The target is a cupin type-2 domain-containing protein: MSKNDAPANDSVTFAVSHPDPADFKRDGLRPFFEYRDLGIRAATAGKANAHVIRARPGEPSHGGWHRHALDFQMVYVLKGWVKFAYEGVGEVLLQAGSCVHQPPGIRHVEIAHSDDLEMLEITLPADFPTEGAEAPAGD

The starting binder is a nanobody, numbered sequentially along its chain: QVQLVESGGGLVQPGGRLRLSCAASGFISDNILIQWYRQSPGTERELVAAIMMEAGGKDYGDSVKGRFTISRDNAKTTVYLEMNSLKPEDTATYYCSAFEDNKTYWGRGTQVTVSS

Predicted starting complex, target first:
Amino acid sequence: MSKNDAPANDSVTFAVSHPDPADFKRDGLRPFFEYRDLGIRAATAGKANAHVIRARPGEPSHGGWHRHALDFQMVYVLKGWVKFAYEGVGEVLLQAGSCVHQPPGIRHVEIAHSDDLEMLEITLPADFPTEGAEAPAGD
Amino acid sequence: QVQLVESGGGLVQPGGRLRLSCAASGFISDNILIQWYRQSPGTERELVAAIMMEAGGKDYGDSVKGRFTISRDNAKTTVYLEMNSLKPEDTATYYCSAFEDNKTYWGRGTQVTVSS
Repeated sequence: MSKNDAPANDSVTFAVSHPDPADFKRDGLRPFFEYRDLGIRAATAGKANAHVIRARPGEPSHGGWHRHALDFQMVYVLKGWVKFAYEGVGEVLLQAGSCVHQPPGIRHVEIAHSDDLEMLEITLPADFPTEGAEAPAGD
Repeated sequence: QVQLVESGGGLVQPGGRLRLSCAASGFISDNILIQWYRQSPGTERELVAAIMMEAGGKDYGDSVKGRFTISRDNAKTTVYLEMNSLKPEDTATYYCSAFEDNKTYWGRGTQVTVSS
């Protein structure tokens, strides 16, 4: 069965994920990134998601300003660096060990990232819409 | 005080090569992104390449991927931009830039002219 068969009062399960290079997948939307699923979406029945994002060297970057309709999002950089711009904040450089909390609906854009970037992303809920947005005034 | 000093610009024929240098000093932290930007008259500045000084991670602008290489010396005081297969479109003032602690610093620039 493809649906969660747990009893109604048993909505979360134990999970562990170990690193395996073969687990990174190109899941369509961004050719410059690959994603390693950590099993969190399934284990929490969609309450949360977590994955490791890694850069694909040599791929073109794409991006405009956008925002997410979600309750929680954080990014923790594991390797390399990424530079974002956020409405009301300006440019922010994240490197290994850096963590950012992106408030719901904040407009942001990726400026650049290193070819060796790896980062952990955590979101609540697991599924959420992403919307294009205009650049903030003062850009 | 942060100081960024570019050198290595000049006149070169199409298909030629140049190496730019940026001597970088006066930073407070190890968390420094060194960047090359370029600007032609009547255009906006364009990111060319970037390197994290301590860790060495790199990025390139789409128009220069495969032709330009950014690197740094072992002492991590100088950043280089090796420019190969130069085109007239690469003609610009090239600026070394540093990003530290949410601030951007700029050098004075060095001119690169690719004559056809």

All structures and outcomes here are computed rather than measured, and real binding may differ.

## Round 1: L33F+F99W

The binder's Leu33 rests against target Trp81 and Leu93, and its Phe99 against target Lys83, Glu91 and Leu93. Does enlarging both with L33F+F99W improve predicted binding?

No, it is a large regression, and the binder can no longer be placed with confidence. Crowding around target Leu93 is a possible cause, though we cannot blame either replacement alone. The starting design remains the incumbent, our best so far.

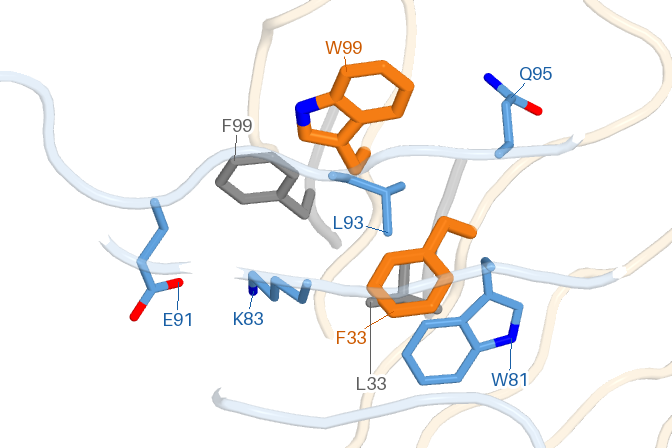
L33F+F99W near target Trp81, Lys83, Glu91 and Leu93, with old side chains gray, new ones orange and target residues blue. Throughout, dashed lines are the polar contacts of just the one model drawn; a bond that most other predictions lack is treated as absent in the text.

## Round 2: L33I+F99Y

L33I+F99Y alters the same two binder residues around target Leu93, moving a branch in one and adding a hydroxyl to the other. Is predicted binding weaker or stronger?

Much weaker, so the incumbent stays. With no reliable complex to inspect, we can only infer that this patch is sensitive to small changes in shape or polarity.

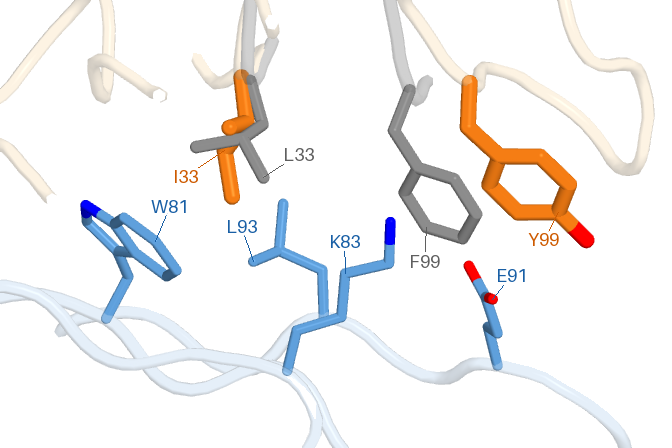
L33I+F99Y laid onto the incumbent's pose, beside target Trp81, Lys83, Glu91 and Leu93.

## Round 3: G57A+F99R

The binder's Gly57 hydrogen-bonds through its backbone to target Trp81, while its Phe99 covers target Lys83, Glu91 and Leu93. Does G57A+F99R compromise recognition?

Yes, predicted recognition suffers badly, and no convincing arrangement emerges. Arginine might seem a partner for target Glu91, but it also removes an aromatic face and could bring positive charge near target Lys83.

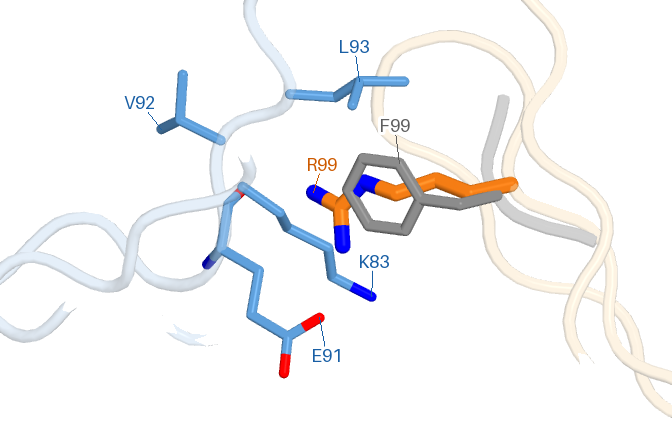
F99R overlaid on the incumbent's pose, with target Lys83, Glu91, Val92 and Leu93.

## Round 4: G57S+D59Q

Near Gly57 and its bond to target Trp81, the binder's Asp59 lies against target Trp81 and His113. Would you expect G57S+D59Q to loosen the binder's hold?

No, the modelled hold is about the same. Ser57 keeps the backbone bond, and Gln59 keeps both neighbors while bonding to the backbone of target His113. Other hydrogen bonds come and go, including a lost one from binder Gln35 to target Lys83, so gains may cancel losses. Neither replacement is kept.

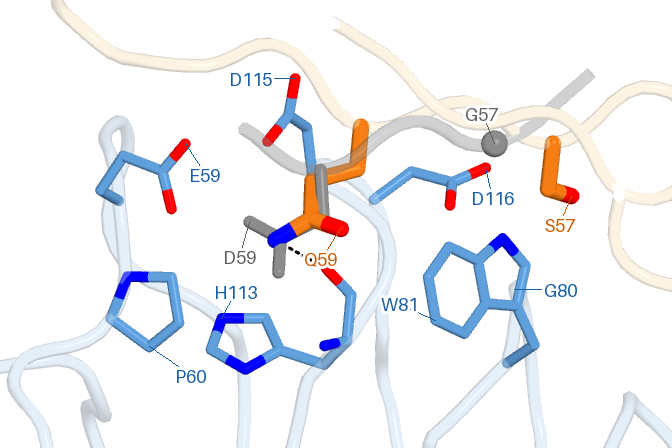
G57S+D59Q beside target Trp81, His113, Asp115 and Asp116.

## Round 5: D59G+T104S

D59G+T104S removes the binder side chain lying on target Trp81 and His113 and trims Thr104, which has no steady target contact. Does this variant represent an improvement?

Yes, binding is predicted to improve, and this becomes the incumbent. Gly59 only grazes target Trp81 and His113 through Asp115, Ser104 brushes target Glu91, and binder Asp62 gains contact with target Ser61. Perhaps glycine lets the loop settle, or removes a charge unwelcome near target Asp115, but its effect is not separated from that of Ser104.

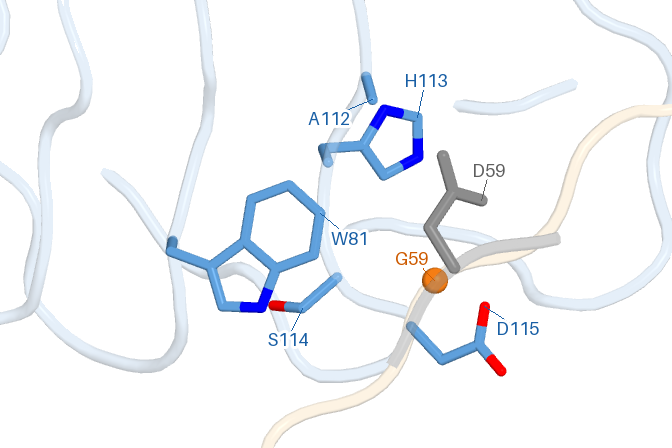
D59G with target Trp81, His113, Ser114 and Asp115.

## Round 6: L33I+S104K

The binder's Leu33 sits on target Trp81 and Leu93, and its Ser104 just reaches target Glu91. Weaker or stronger: the binder with L33I+S104K?

Far weaker in the prediction, with no dependable placement and hence no evidence of a lysine salt bridge. Both variants carrying Ile33 have fared badly, hinting that branching next to the backbone fits poorly here, although each carries a second replacement.

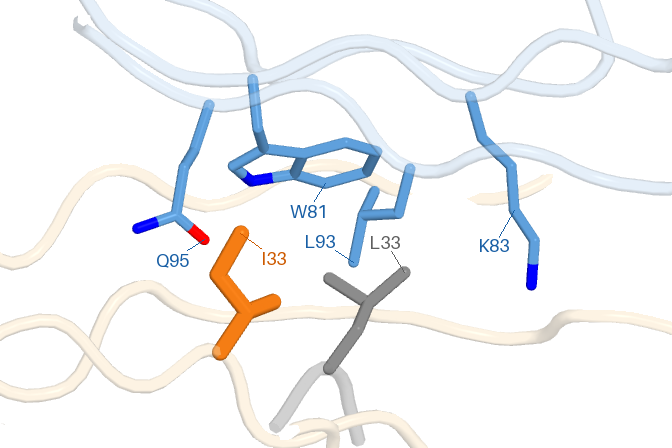
L33I among target Trp81, Lys83, Leu93 and Gln95.

## Round 7: A50I+S104G

The methyl group of binder Ala50 meets target Trp81, while binder Ser104 skims target Glu91. Does A50I+S104G compromise recognition of the target?

Yes, computed recognition is severely compromised. The binding geometry becomes uncertain, so contacts cannot tell us why. Isoleucine may be too bulky against the tryptophan, and glycine may make its own loop too flexible.

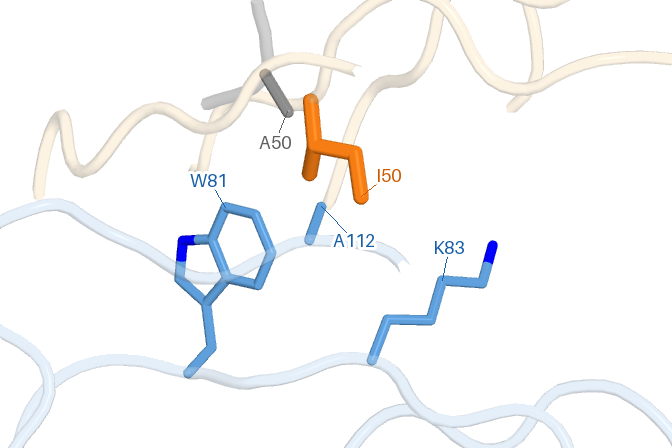
A50I beside target Trp81, Lys83 and Ala112.

## Round 8: Q35W+K58Q

The binder's Gln35 hydrogen-bonds to target Lys83, and its Lys58 pairs backbone to backbone with target Asp115. Would you expect Q35W+K58Q to loosen the hold?

Yes, the predicted hold loosens greatly. Gln58 preserves the backbone bond, but Trp35 trades the hydrogen bond for packing against target Lys83, Ile111 and Ala112, and binder Asp62 loses its packing with target Ser61. Added bulk seems a poor substitute for a polar partner to the lysine.

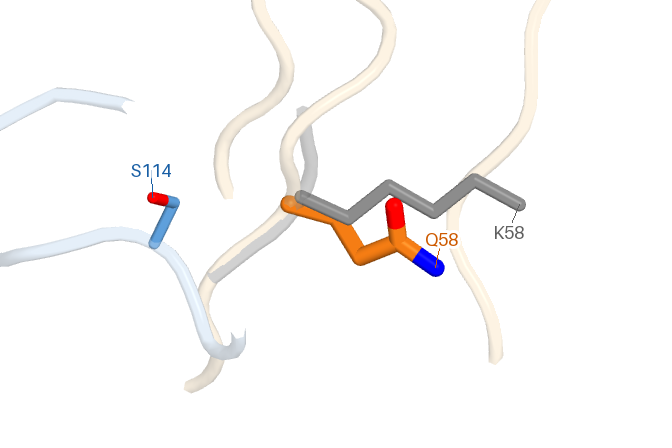
K58Q near target Ser114.

## Round 9: G57I+G59S

Consider two binder glycines: Gly57, bonded through its backbone to target Trp81, and Gly59, lightly touching target Trp81 and His113 through Asp115. Does G57I+G59S improve binding?

No, the prediction is a steep regression, without a trustworthy bound structure. Glycine allows backbone shapes that other residues resist, so losing both, one to a bulky branched residue, may strain this loop.

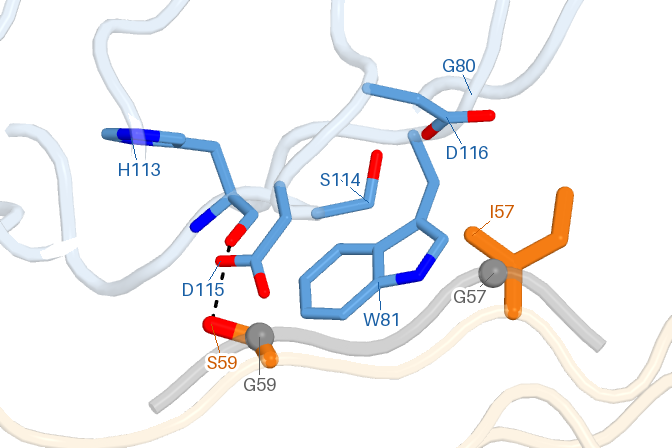
G57I+G59S with target Gly80, Trp81, His113 and Asp115.

## Round 10: G59D+F99W

G59D+F99W restores aspartate where the binder's glycine grazes target Trp81 and His113, and enlarges the ring over target Lys83, Glu91 and Leu93. Is the binder weaker or stronger?

Much weaker, as modelled. Yet Trp99 keeps the same partners, and Asp59 contacts target Trp81 and His113, bonding to the latter's backbone. These contacts do not explain the drop, though partly burying a charge could cost more than a hydrogen bond repays.

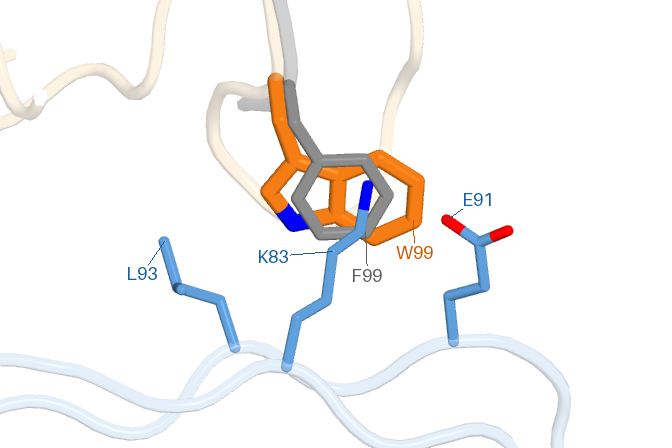
F99W against target Lys83, Glu91 and Leu93.

## Round 11: G59N+N102Y

The binder's Asn102 makes only glancing contact with target Glu91, Val92 and Leu93, as its Gly59 does around target His113. Does filling out both with G59N+N102Y compromise recognition?

Yes, predicted recognition declines. Tyr102 leans on target Val92, and Asn59 meets target Trp81 and bonds to the His113 backbone. However, binder Asp62 loses its grip on target Ser61, and binder Lys65 its packing with target Gly58. The local gains may come at the expense of these framework contacts.

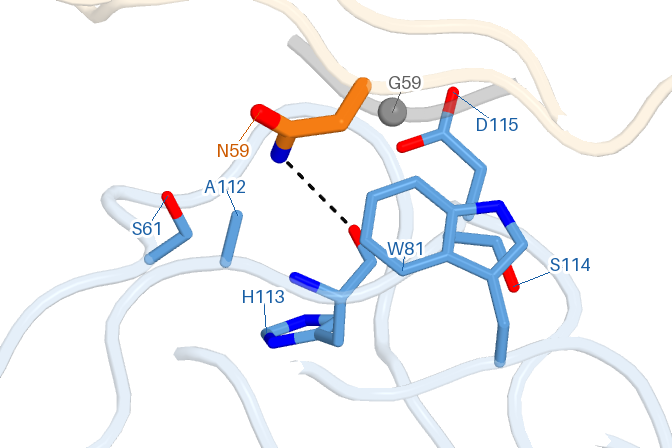
G59N near target Ser61, Trp81, His113 and Asp115.

## Round 12: G59E+S104T

G59E+S104T puts a long acidic side chain where binder Gly59 skims target Trp81 and His113, and restores threonine where Ser104 brushes target Glu91. Would you expect the hold to loosen?

Yes, the computed hold loosens sharply. Binder Glu59 lies against target Trp81 and His113, while Thr104 finds no steady partner. Hydrogen bonds vanish from binder Asn31 to target Gln95 and from binder Asp62 to target Ser61, suggesting that filling position 59 may shift the wider interface.

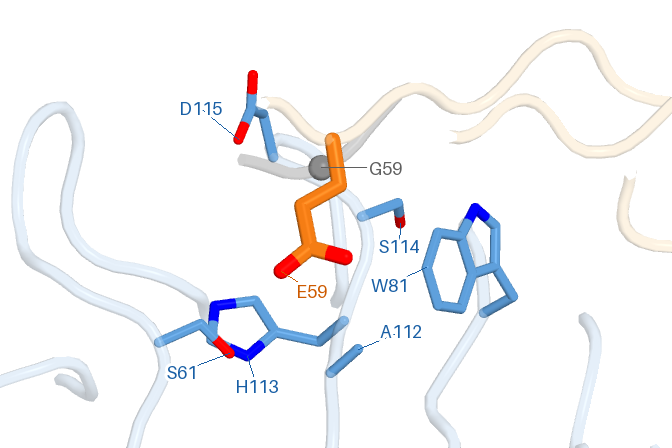
G59E near target Ser61, Trp81, His113 and Asp115.

## Round 13: A50W+K58N

Binder Ala50 touches target Trp81, and binder Lys58 shares a backbone hydrogen bond with target Asp115. Is A50W+K58N an improvement?

No, predicted binding falls a long way, and the binder has no well-defined position. Both larger residues tried at position 50 accompany this result, which suggests limited room against target Trp81, though neither is tested alone.

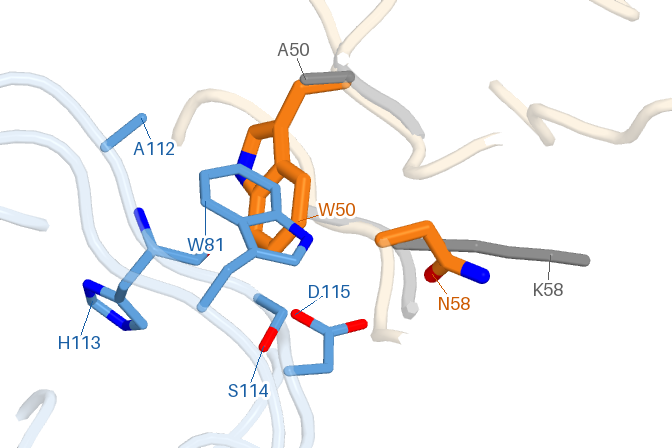
A50W+K58N superposed on the incumbent's pose, with target Trp81, Ala112, His113 and Asp115.

## Round 14: G57S+N102Q

The binder's Gly57 offers its backbone to target Trp81, and its Asn102 lightly touches target Glu91, Val92 and Leu93. Weaker or stronger: the binder with G57S+N102Q?

Stronger, by prediction, and both replacements join the incumbent. Ser57 retains the backbone bond, while Gln102 grazes target Val89, Glu91 and Val92. Such small contact changes leave the gain unexplained, and since Ser57 also appears in the neutral fourth round, we cannot credit it alone.

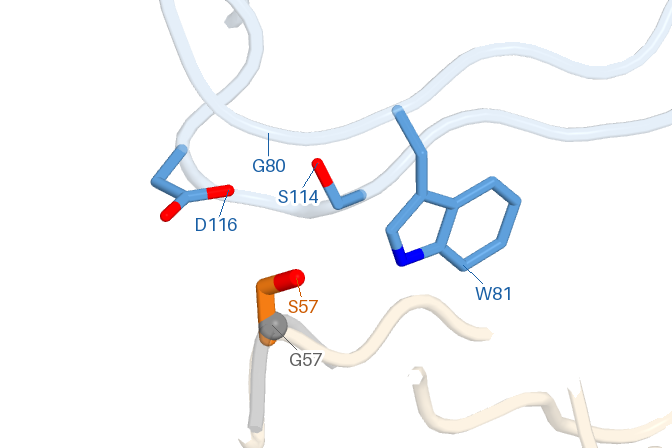
G57S beside target Gly80, Trp81, Ser114 and Asp116.

## Round 15: K58R+F99R

Binder Lys58 holds the backbone of target Asp115, and binder Phe99 spans target Lys83, Glu91 and Leu93. Does K58R+F99R compromise recognition?

Yes, modelled recognition is poorer, so the incumbent stands. Arg58 keeps the backbone bond, but Arg99 scarcely reaches target Glu91, and binder Met52 leaves target Leu93. The lost packing probably outweighs a new hydrogen bond from binder Ser57 to target Asp116.

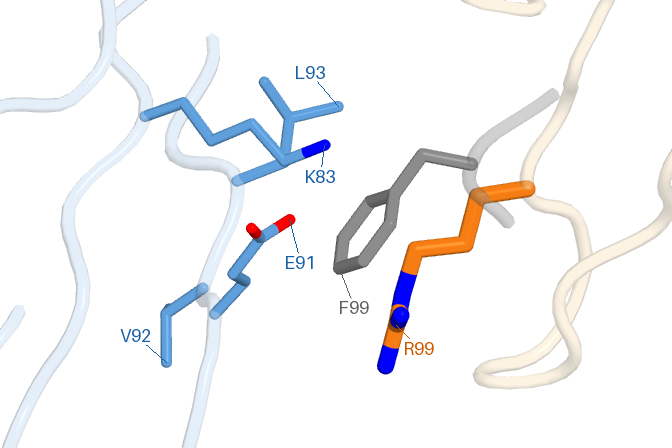
F99R with target Lys83, Glu91, Val92 and Leu93.

## What does this target want from a binder?

The best design overall carries G57S+D59G+N102Q+T104S, from rounds 5 and 14: QVQLVESGGGLVQPGGRLRLSCAASGFISDNILIQWYRQSPGTERELVAAIMMEAGSKGYGDSVKGRFTISRDNAKTTVYLEMNSLKPEDTATYYCSAFEDQKSYWGRGTQVTVSS

It is predicted to bind far better than the start, with moderate confidence in the modelled interface.

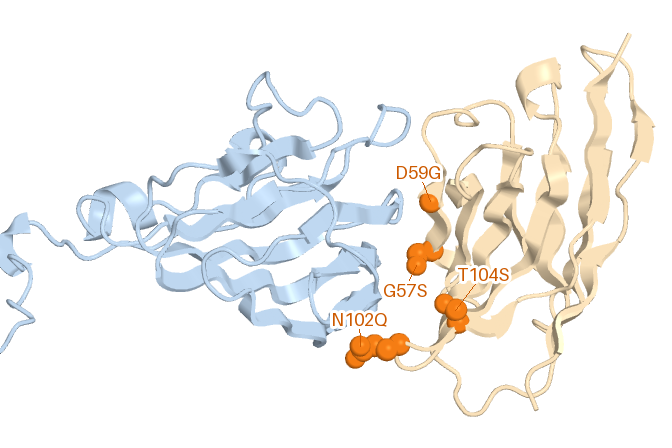
The whole final complex, with the target pale blue, the binder pale orange and side chains that differ from the start as orange spheres.

The predictions favor a closely fitted hydrophobic surface over the target's strands. Binder Leu33, Ala50 and Met52 gather around target Trp81, with Leu33 and Met52 also reaching target Leu93, and binder Phe99 covers target Lys83, Glu91 and Leu93. Every variant altering position 33, 50 or 99 fares worse, so leucine, a small alanine and a plain phenyl ring are the preferred choices there, bearing in mind that replacements always come in pairs.

Around that core, the predictions favor a polar Gln35 for target Lys83, and backbone hydrogen bonds from binder positions 57 and 58 to target Trp81 and Asp115. Binder Asn31 rests on target Gln95. The framework contributes too: Leu47 meets target Ala112, while Asp62 and Lys65 hold the target loop from Gly58 to Ser61.

The predicted gains come from modest changes: serine at binder position 57 together with glutamine at 102, and glycine at 59 together with serine at 104. They argue against adding bulk to the core, putting arginine at 99, or refilling position 59 for the sake of an extra contact.